# Mutating a nanobody against a DUF3168 protein

The starting design is a 120-residue nanobody (VHH) aimed at a DUF3168 domain-containing protein from Rhizobiaceae. All structures and binding changes here are computational predictions, not laboratory observations.

Target sequence: MSVSVSLQDLVLDLLKSARAVSDIVNGRIIDGPDEDTTFPFISFGPDDSVRDDAECIPGRRQTMQLDCWSRDQGKLWPCKRLVDAVVGALHEAEGELSVGALASLRVVLARTFLDGDGKTAHGVVQVTATVEEPVE

Starting nanobody: EVQLVESGGGLVQPGGSLRLSCTTSTSLFSKYAMGWYRQAPGKQRELVASIWYHGFKIYADSMKGRFTISRDNARNTVFLEMNNLTTEDTAVYYCNALRFLIFYGEVSYWGQGTQVTVSS

In silico complex, binder last:
Amino acid sequence: MSVSVSLQDLVLDLLKSARAVSDIVNGRIIDGPDEDTTFPFISFGPDDSVRDDAECIPGRRQTMQLDCWSRDQGKLWPCKRLVDAVVGALHEAEGELSVGALASLRVVLARTFLDGDGKTAHGVVQVTATVEEPVE
Amino acid sequence: EVQLVESGGGLVQPGGSLRLSCTTSTSLFSKYAMGWYRQAPGKQRELVASIWYHGFKIYADSMKGRFTISRDNARNTVFLEMNNLTTEDTAVYYCNALRFLIFYGEVSYWGQGTQVTVSS
């Protein structure tokens, strides 16, 4: 099992156990949403959201993106509430990885905006995990 | 820097169809949300459709049912199939690539645009 898979499992567990999140999305944390997916929901973004001009150090720092989605007639406020709940569940959270030791978990980006259709609210949350590996 | 090149525009009669293509220069294409926007003379640029990671799609209401966005990550290309075109679809169509980076926040690139003209 890789560090990235172990981190995703931890993030999923943190989100599922956070009542503020689960009360909003009702378990809808979806890896591959489609056009029939019920709003609101959280989806996983690309597995590498760090900047392109710097090499990521595999197994030491891992960044994940979460996408928060709501559709409330163009209102941002429900999505902002979901983003705040996600941030609350993840920022500086403690937990155990199945691979490596979690040194820190930190939300490094959180923003909410309306998509170009004027109806879908979208939140982007990026978390960075620092993982200590005593032996390669 | 990401370079975006649109193609497939042109002159078409009302009721006709066109397929727009946008090819990117980046090997990281799969990490971008891709979109098509249009701008008619004297109007603001507006969303036509966007396609996100894992194929999640958003359409402007007026385009739904007539236009289809798709992506081919192996060819670094996003497509827009446009059917049942009317004169109100006449515009320059722009390709957009969007990504979020930790230090830069939102990063967005635009193509030069391709003209679509619908007239009899």

Residues are numbered sequentially along each chain, not by an antibody scheme. Mutations always refer to the binder.

The nanobody lies across the target's strands and neighbouring loops. Its CDR2 residues W52, F56 and I58 gather around target W69, while Y53 rests on target G45 and P46. In CDR3, F100 and I102 cover a largely hydrophobic stretch of strand, and R99 and E106 form salt bridges. Framework residues L47 and D61 reach the target loop spanning G116 to K119. This design is the first lead.

## Variant 1

Q: Binder W52 lies against target W69 and H122. What does W52→E do?

A: Predicted affinity decreases, and the model cannot place the nanobody with confidence. Trading a broad aromatic ring for a carboxylate plausibly costs useful contact in this sequence context.

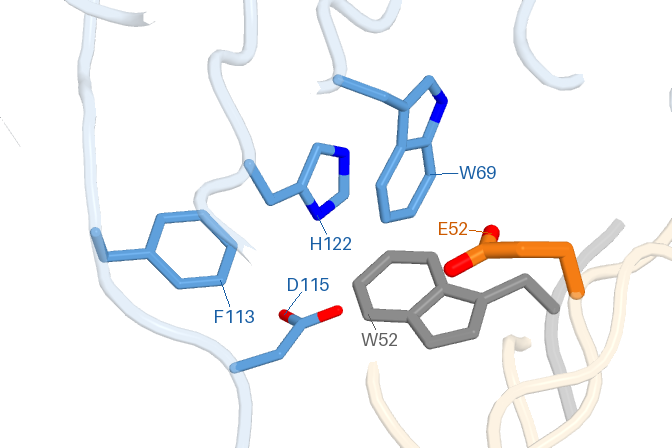
W52→E near target W69 and H122, with the old side chain gray, the new one orange and target residues blue. These views use one predicted model apiece and draw its polar contacts as dashes; only those that persist from model to model count as bonds in the text.

## Variant 2

Q: Binder Y53 touches target G45 and P46, R99 pairs with target D52, and F103 has no lasting contact. How does Y53→N + R99→Y + F103→V fare?

A: It lowers predicted affinity and leaves the binding position uncertain. Losing the tyrosine ring or the salt bridge could matter, but the mutations cannot be judged separately.

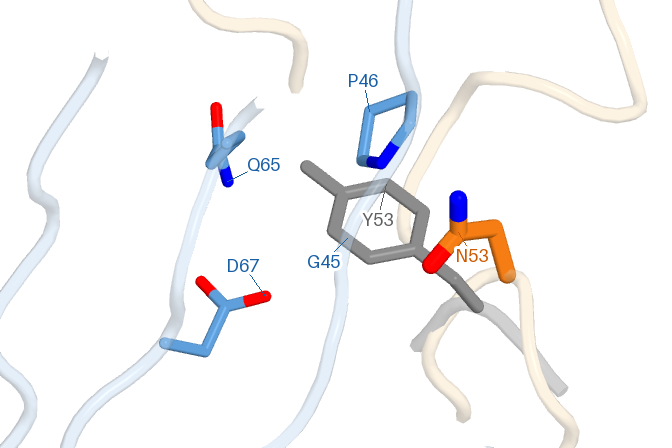
Y53→N with target G45, P46, Q65 and D67.

## Variant 3

Q: Binder K31 grazes target P46 and D48. F100 contacts target R111, F113 and V124, and I102 contacts target V50, T63 and V108. What follows from K31→Y + F100→Q + I102→Q?

A: Predicted affinity decreases, with no reliable pose. Polar glutamines probably suit this hydrophobic surface poorly, though the change at 31 may also contribute.

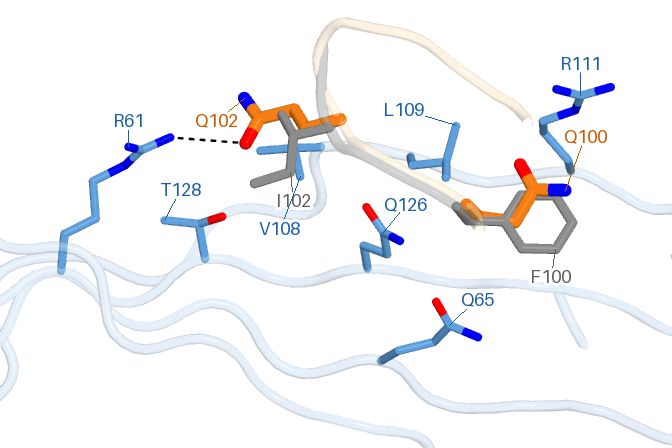
F100→Q and I102→Q near target V108, L109, R111 and Q126.

## Variant 4

Q: Binder Y53 sits on target G45 and P46, R99 bridges to target D52, and I102 meets target V50, T63 and V108. What about Y53→F + R99→E + I102→T?

A: Predicted affinity decreases sharply, and no trustworthy arrangement emerges. One possible cause is the charge reversal at 99, which would put an acid beside target D52. The starting design remains the current lead.

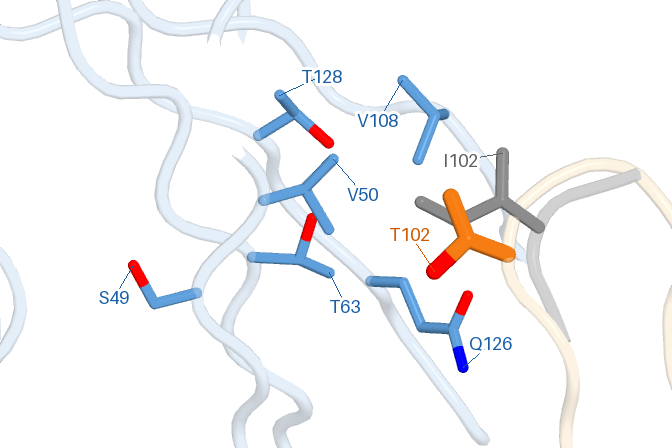
I102→T with target V50, T63 and V108.

## Variant 5

Q: Binder W52 contacts target W69 and H122, Y53 covers target G45 and P46, and I102 touches target V50, T63 and V108. What is the effect of W52→E + Y53→H + I102→P?

A: Predicted affinity increases, and all three mutations are carried forward. H53 keeps the old contacts and adds a hydrogen bond to the target F44 backbone. E52 still touches target W69 but sits near the similarly charged target D67. P102 only brushes target V108 and Q126, and binder D61 packs less against target K119.

Since W52→E alone was unfavourable, its effect evidently depends on its companions. The new hydrogen bond may help, but no single mutation can take the credit.

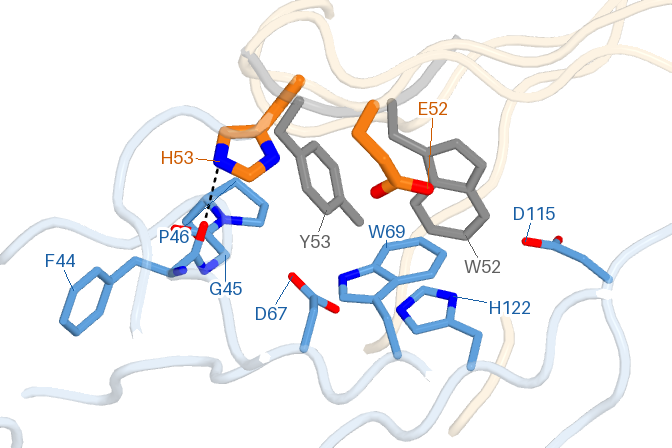
Y53→H and W52→E with target F44, G45, P46, D67 and W69.

## Variant 6

Q: Binder R99 started out paired with target D52. L101 skims target Q126, and P102 skims target V108 and Q126. How does R99→Y + L101→R + P102→Y compare with the current lead?

A: Its predicted affinity is lower. Yet Y99 meets target V50, R101 forms a salt bridge with target D53, and Y102 contacts target S49, T63 and Q126. These additions do not explain the decrease; losing the arginine at 99 or the proline's rigidity may outweigh them.

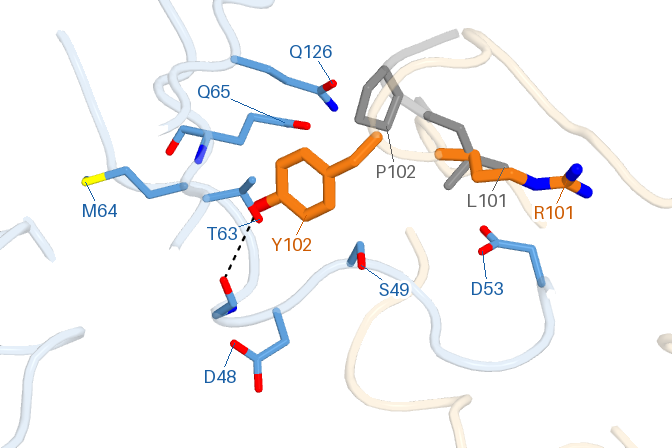
P102→Y and L101→R near target S49, D53, T63 and Q126.

## Variant 7

Q: In the current lead, CDR1 residue K31 touches target P46 and forms salt bridges with target D48 and D52. What happens with K31→V?

A: Predicted affinity increases, so V31 joins the lead. The salt bridges go, but the contact with target P46 stays. Binder R99 gains a hydrogen bond to the target S49 backbone, and P102 reaches target V50. Exposed salt bridges often contribute little, and a compact valine may let CDR3 settle better.

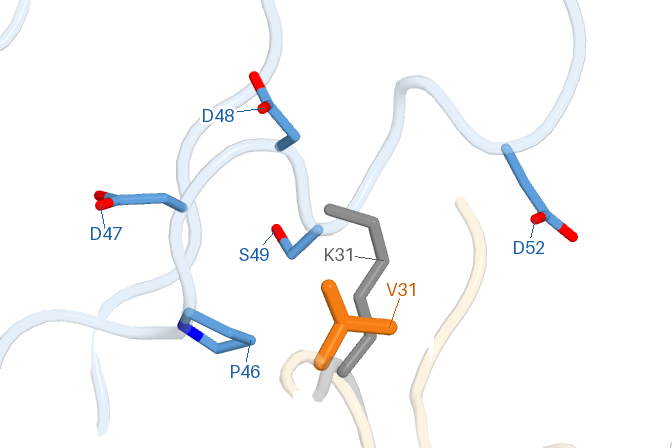
K31→V with target P46, D48 and D52.

## Variant 8

Q: CDR2 residue H54 rests against target P33. What does H54→L change?

A: The result is a decrease in predicted affinity. Leucine makes only glancing contact with target D31 and G32. Binder E106 gains a salt bridge to target R111, while P102 loses target V50. A branched, nonpolar side chain may fit this loop edge less well than a flat, polar one.

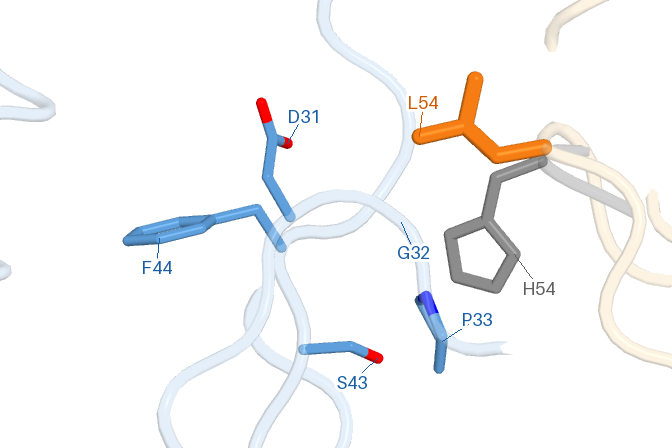
H54→L with target D31, G32 and P33.

## Variant 9

Q: Binder H54, still beside target P33, is changed another way. How does H54→N fare?

A: Predicted affinity increases, and this variant becomes the current lead. N54 keeps the contact with target P33 and adds none, so the contacts do not explain the gain. Its small, flat amide may suit the site or the shape of CDR2.

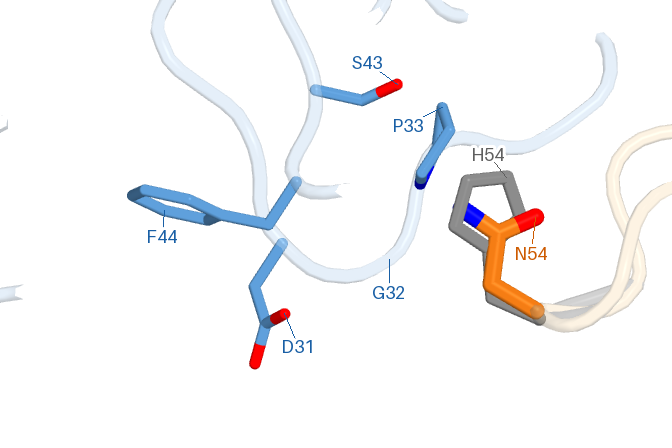
H54→N with target D31, G32 and P33.

## Variant 10

Q: Binder E52 touches target W69 near D67, H53 hydrogen-bonds to the backbone of target F44 and G45, and N54 meets target P33. What comes of E52→W + H53→Y + N54→K?

A: Predicted affinity decreases. W52 regains target H122, Y53 hydrogen-bonds to target Q65, and K54 forms salt bridges with target D31 and D47. Binder S30 and F103 also gain hydrogen bonds, to target D48 and V108 respectively. The backbone bonds from position 53 disappear, however, and the additions apparently fail to offset what the three replaced residues provided.

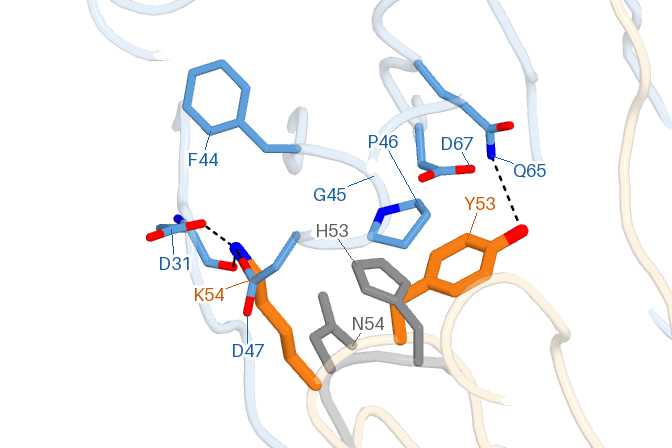
H53→Y and N54→K with target D31, F44, G45, D47 and Q65.

## Variant 11

Q: Binder F56 nestles among target P33, D34, F39, F41 and W69. F100 covers target L109, F113 and V124, and P102 touches target V108 and Q126. What does F56→H + F100→D + P102→L do?

A: Predicted affinity decreases greatly, and the model finds no dependable pose. Both phenylalanines give way to more polar residues at hydrophobic sites. That is a likely cause, although each mutation's share is unknown.

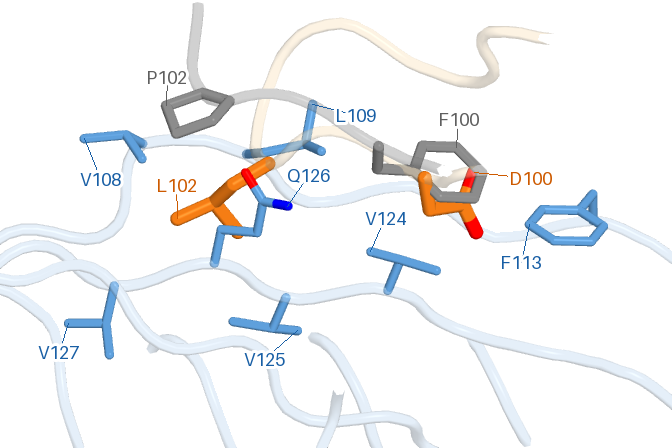
P102→L and F100→D overlaid on the current lead's pose, near target V108, L109, F113, V124 and Q126.

## Variant 12

Q: CDR1 residue L28 just reaches target R51. What is the effect of L28→Q?

A: Predicted affinity is essentially unchanged, and the lead stays as it is. Q28 makes no persistent contact, and binder L47 loses touch with target D117. Position 28 appears to be peripheral.

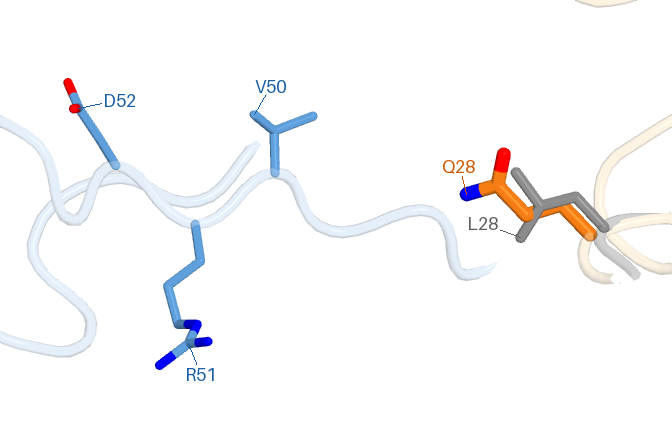
L28→Q with target V50, R51 and D52.

## Variant 13

Q: Binder H53 lies on target G45 and P46 and hydrogen-bonds to the backbone of target F44 and G45. What happens with H53→Y alone?

A: There is a large decrease in predicted affinity. Tyrosine keeps those interactions, leans on target F44 and hydrogen-bonds to target D67, so lost contacts are not the explanation. Its larger ring may be awkward beside binder E52, a pairing also present in variant 1. This comparison supports histidine at 53 in the current lead.

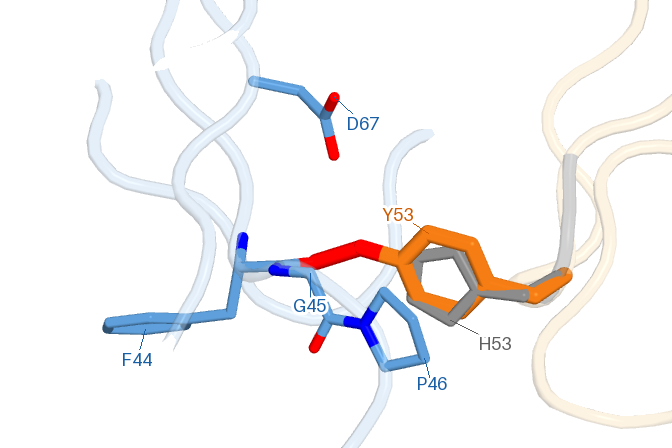
H53→Y with target F44, G45, P46 and D67.

## Variant 14

Q: Binder P102 sits against target V108 and Q126. How does P102→N compare?

A: Predicted affinity decreases. N102 keeps target V108 but loses Q126, while binder R99 gains a salt bridge to target D48. Proline restricts the backbone and may hold CDR3 in a useful shape that asparagine cannot maintain.

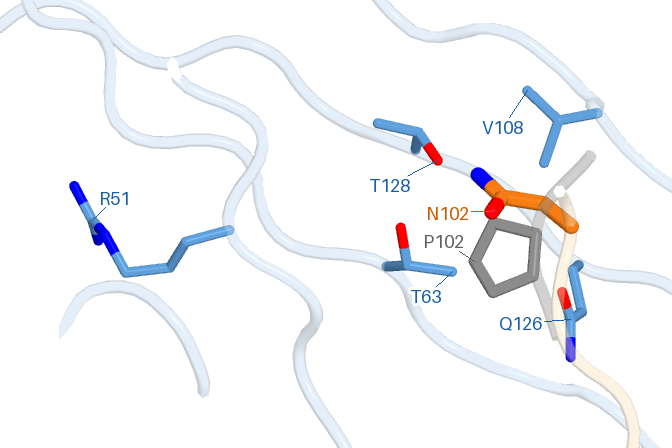
P102→N with target T63, V108 and Q126.

## Variant 15

Q: Binder I58 contacts target W69, D115, D117 and T120. What follows from I58→V?

A: Removing one carbon decreases predicted affinity. V58 reaches only target D117, and binder H53 loses its hydrogen bond to target G45. Isoleucine's extra length probably fills the gap between target W69 and the adjacent loop, steadying CDR2.

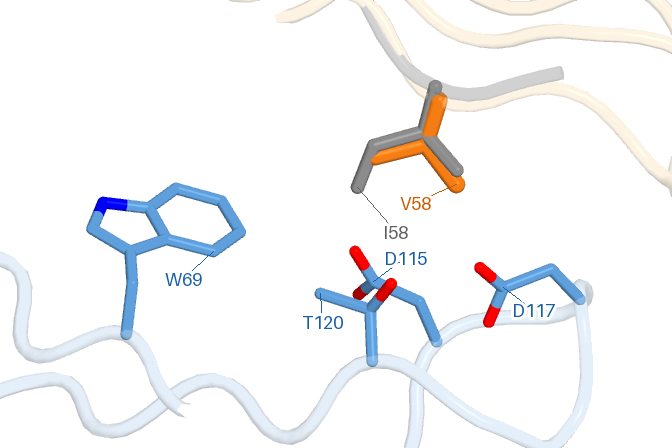
I58→V with target W69, D115, D117 and T120.

## Variant 16

Q: Binder F100 covers target L109, F113 and V124, and its backbone hydrogen-bonds to target Q126. What does F100→M do?

A: Predicted affinity goes down. M100 keeps the hydrogen bond and target F113 and V124, but touches target R111 instead of L109. Binder L47 also loses target D117. A rigid aromatic ring seems to fit this patch better than a flexible hydrophobic chain.

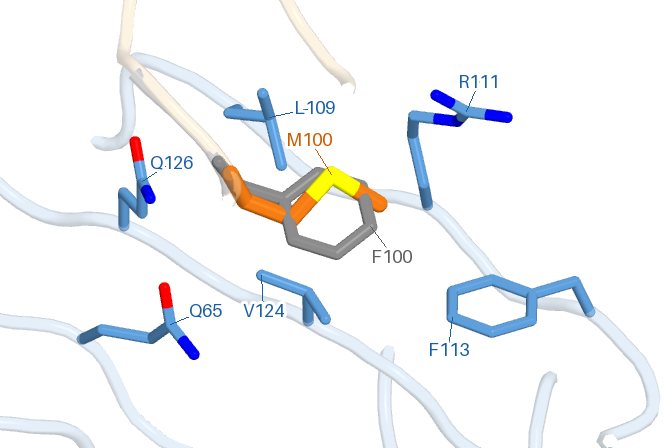
F100→M with target L109, R111, F113, V124 and Q126.

## Variant 17

Q: Binder L28 lightly touches target R51. How does the acidic replacement L28→E fare?

A: Predicted affinity stays about level, and the mutation is not kept. E28 forms no stable contact despite the nearby arginine, which again suggests that this position contributes little.

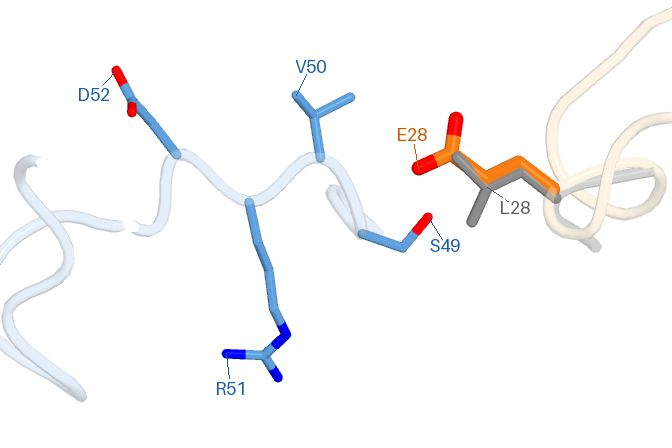
L28→E with target V50, R51 and D52.

## The final design

The best design overall is variant 9, carrying K31→V + W52→E + Y53→H + H54→N + I102→P. Its predicted affinity is far higher than the starting design's, and its interface is modelled with confidence.

Final nanobody: EVQLVESGGGLVQPGGSLRLSCTTSTSLFSVYAMGWYRQAPGKQRELVASIEHNGFKIYADSMKGRFTISRDNARNTVFLEMNNLTTEDTAVYYCNALRFLPFYGEVSYWGQGTQVTVSS

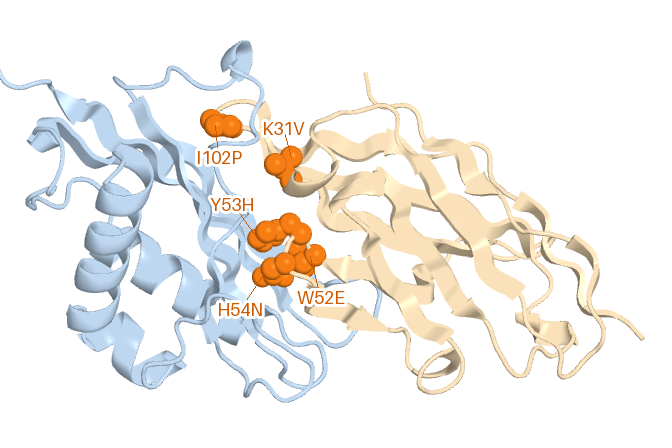
The final complex, with the target pale blue, the binder pale orange and side chains that differ from the start as orange spheres.

## What this target wants

The predictions favor hydrophobic anchors on both sides of the site. In CDR2, binder F56 sits among target P33, F39, F41 and W69, though it was never mutated alone, and position 58 prefers isoleucine's reach to valine's. In CDR3, position 100 prefers phenylalanine over target L109, F113 and V124, and position 102 prefers proline to asparagine.

Along the target's loops, the predictions favor compact side chains: valine at binder 31, histidine at 53 against the target F44 and G45 backbone, and asparagine at 54. E52 is supported only as part of a combination. Framework L47 and D61 retain contacts but are untested, and position 28 tolerates both replacements tried.

The changes to avoid, by these predictions, are polar replacements for the anchors, shortening I58, leucine at 54 and tyrosine at 53 beside E52. Extra salt bridges or hydrogen bonds do not by themselves signal progress, since several variants gain them and still lose predicted affinity.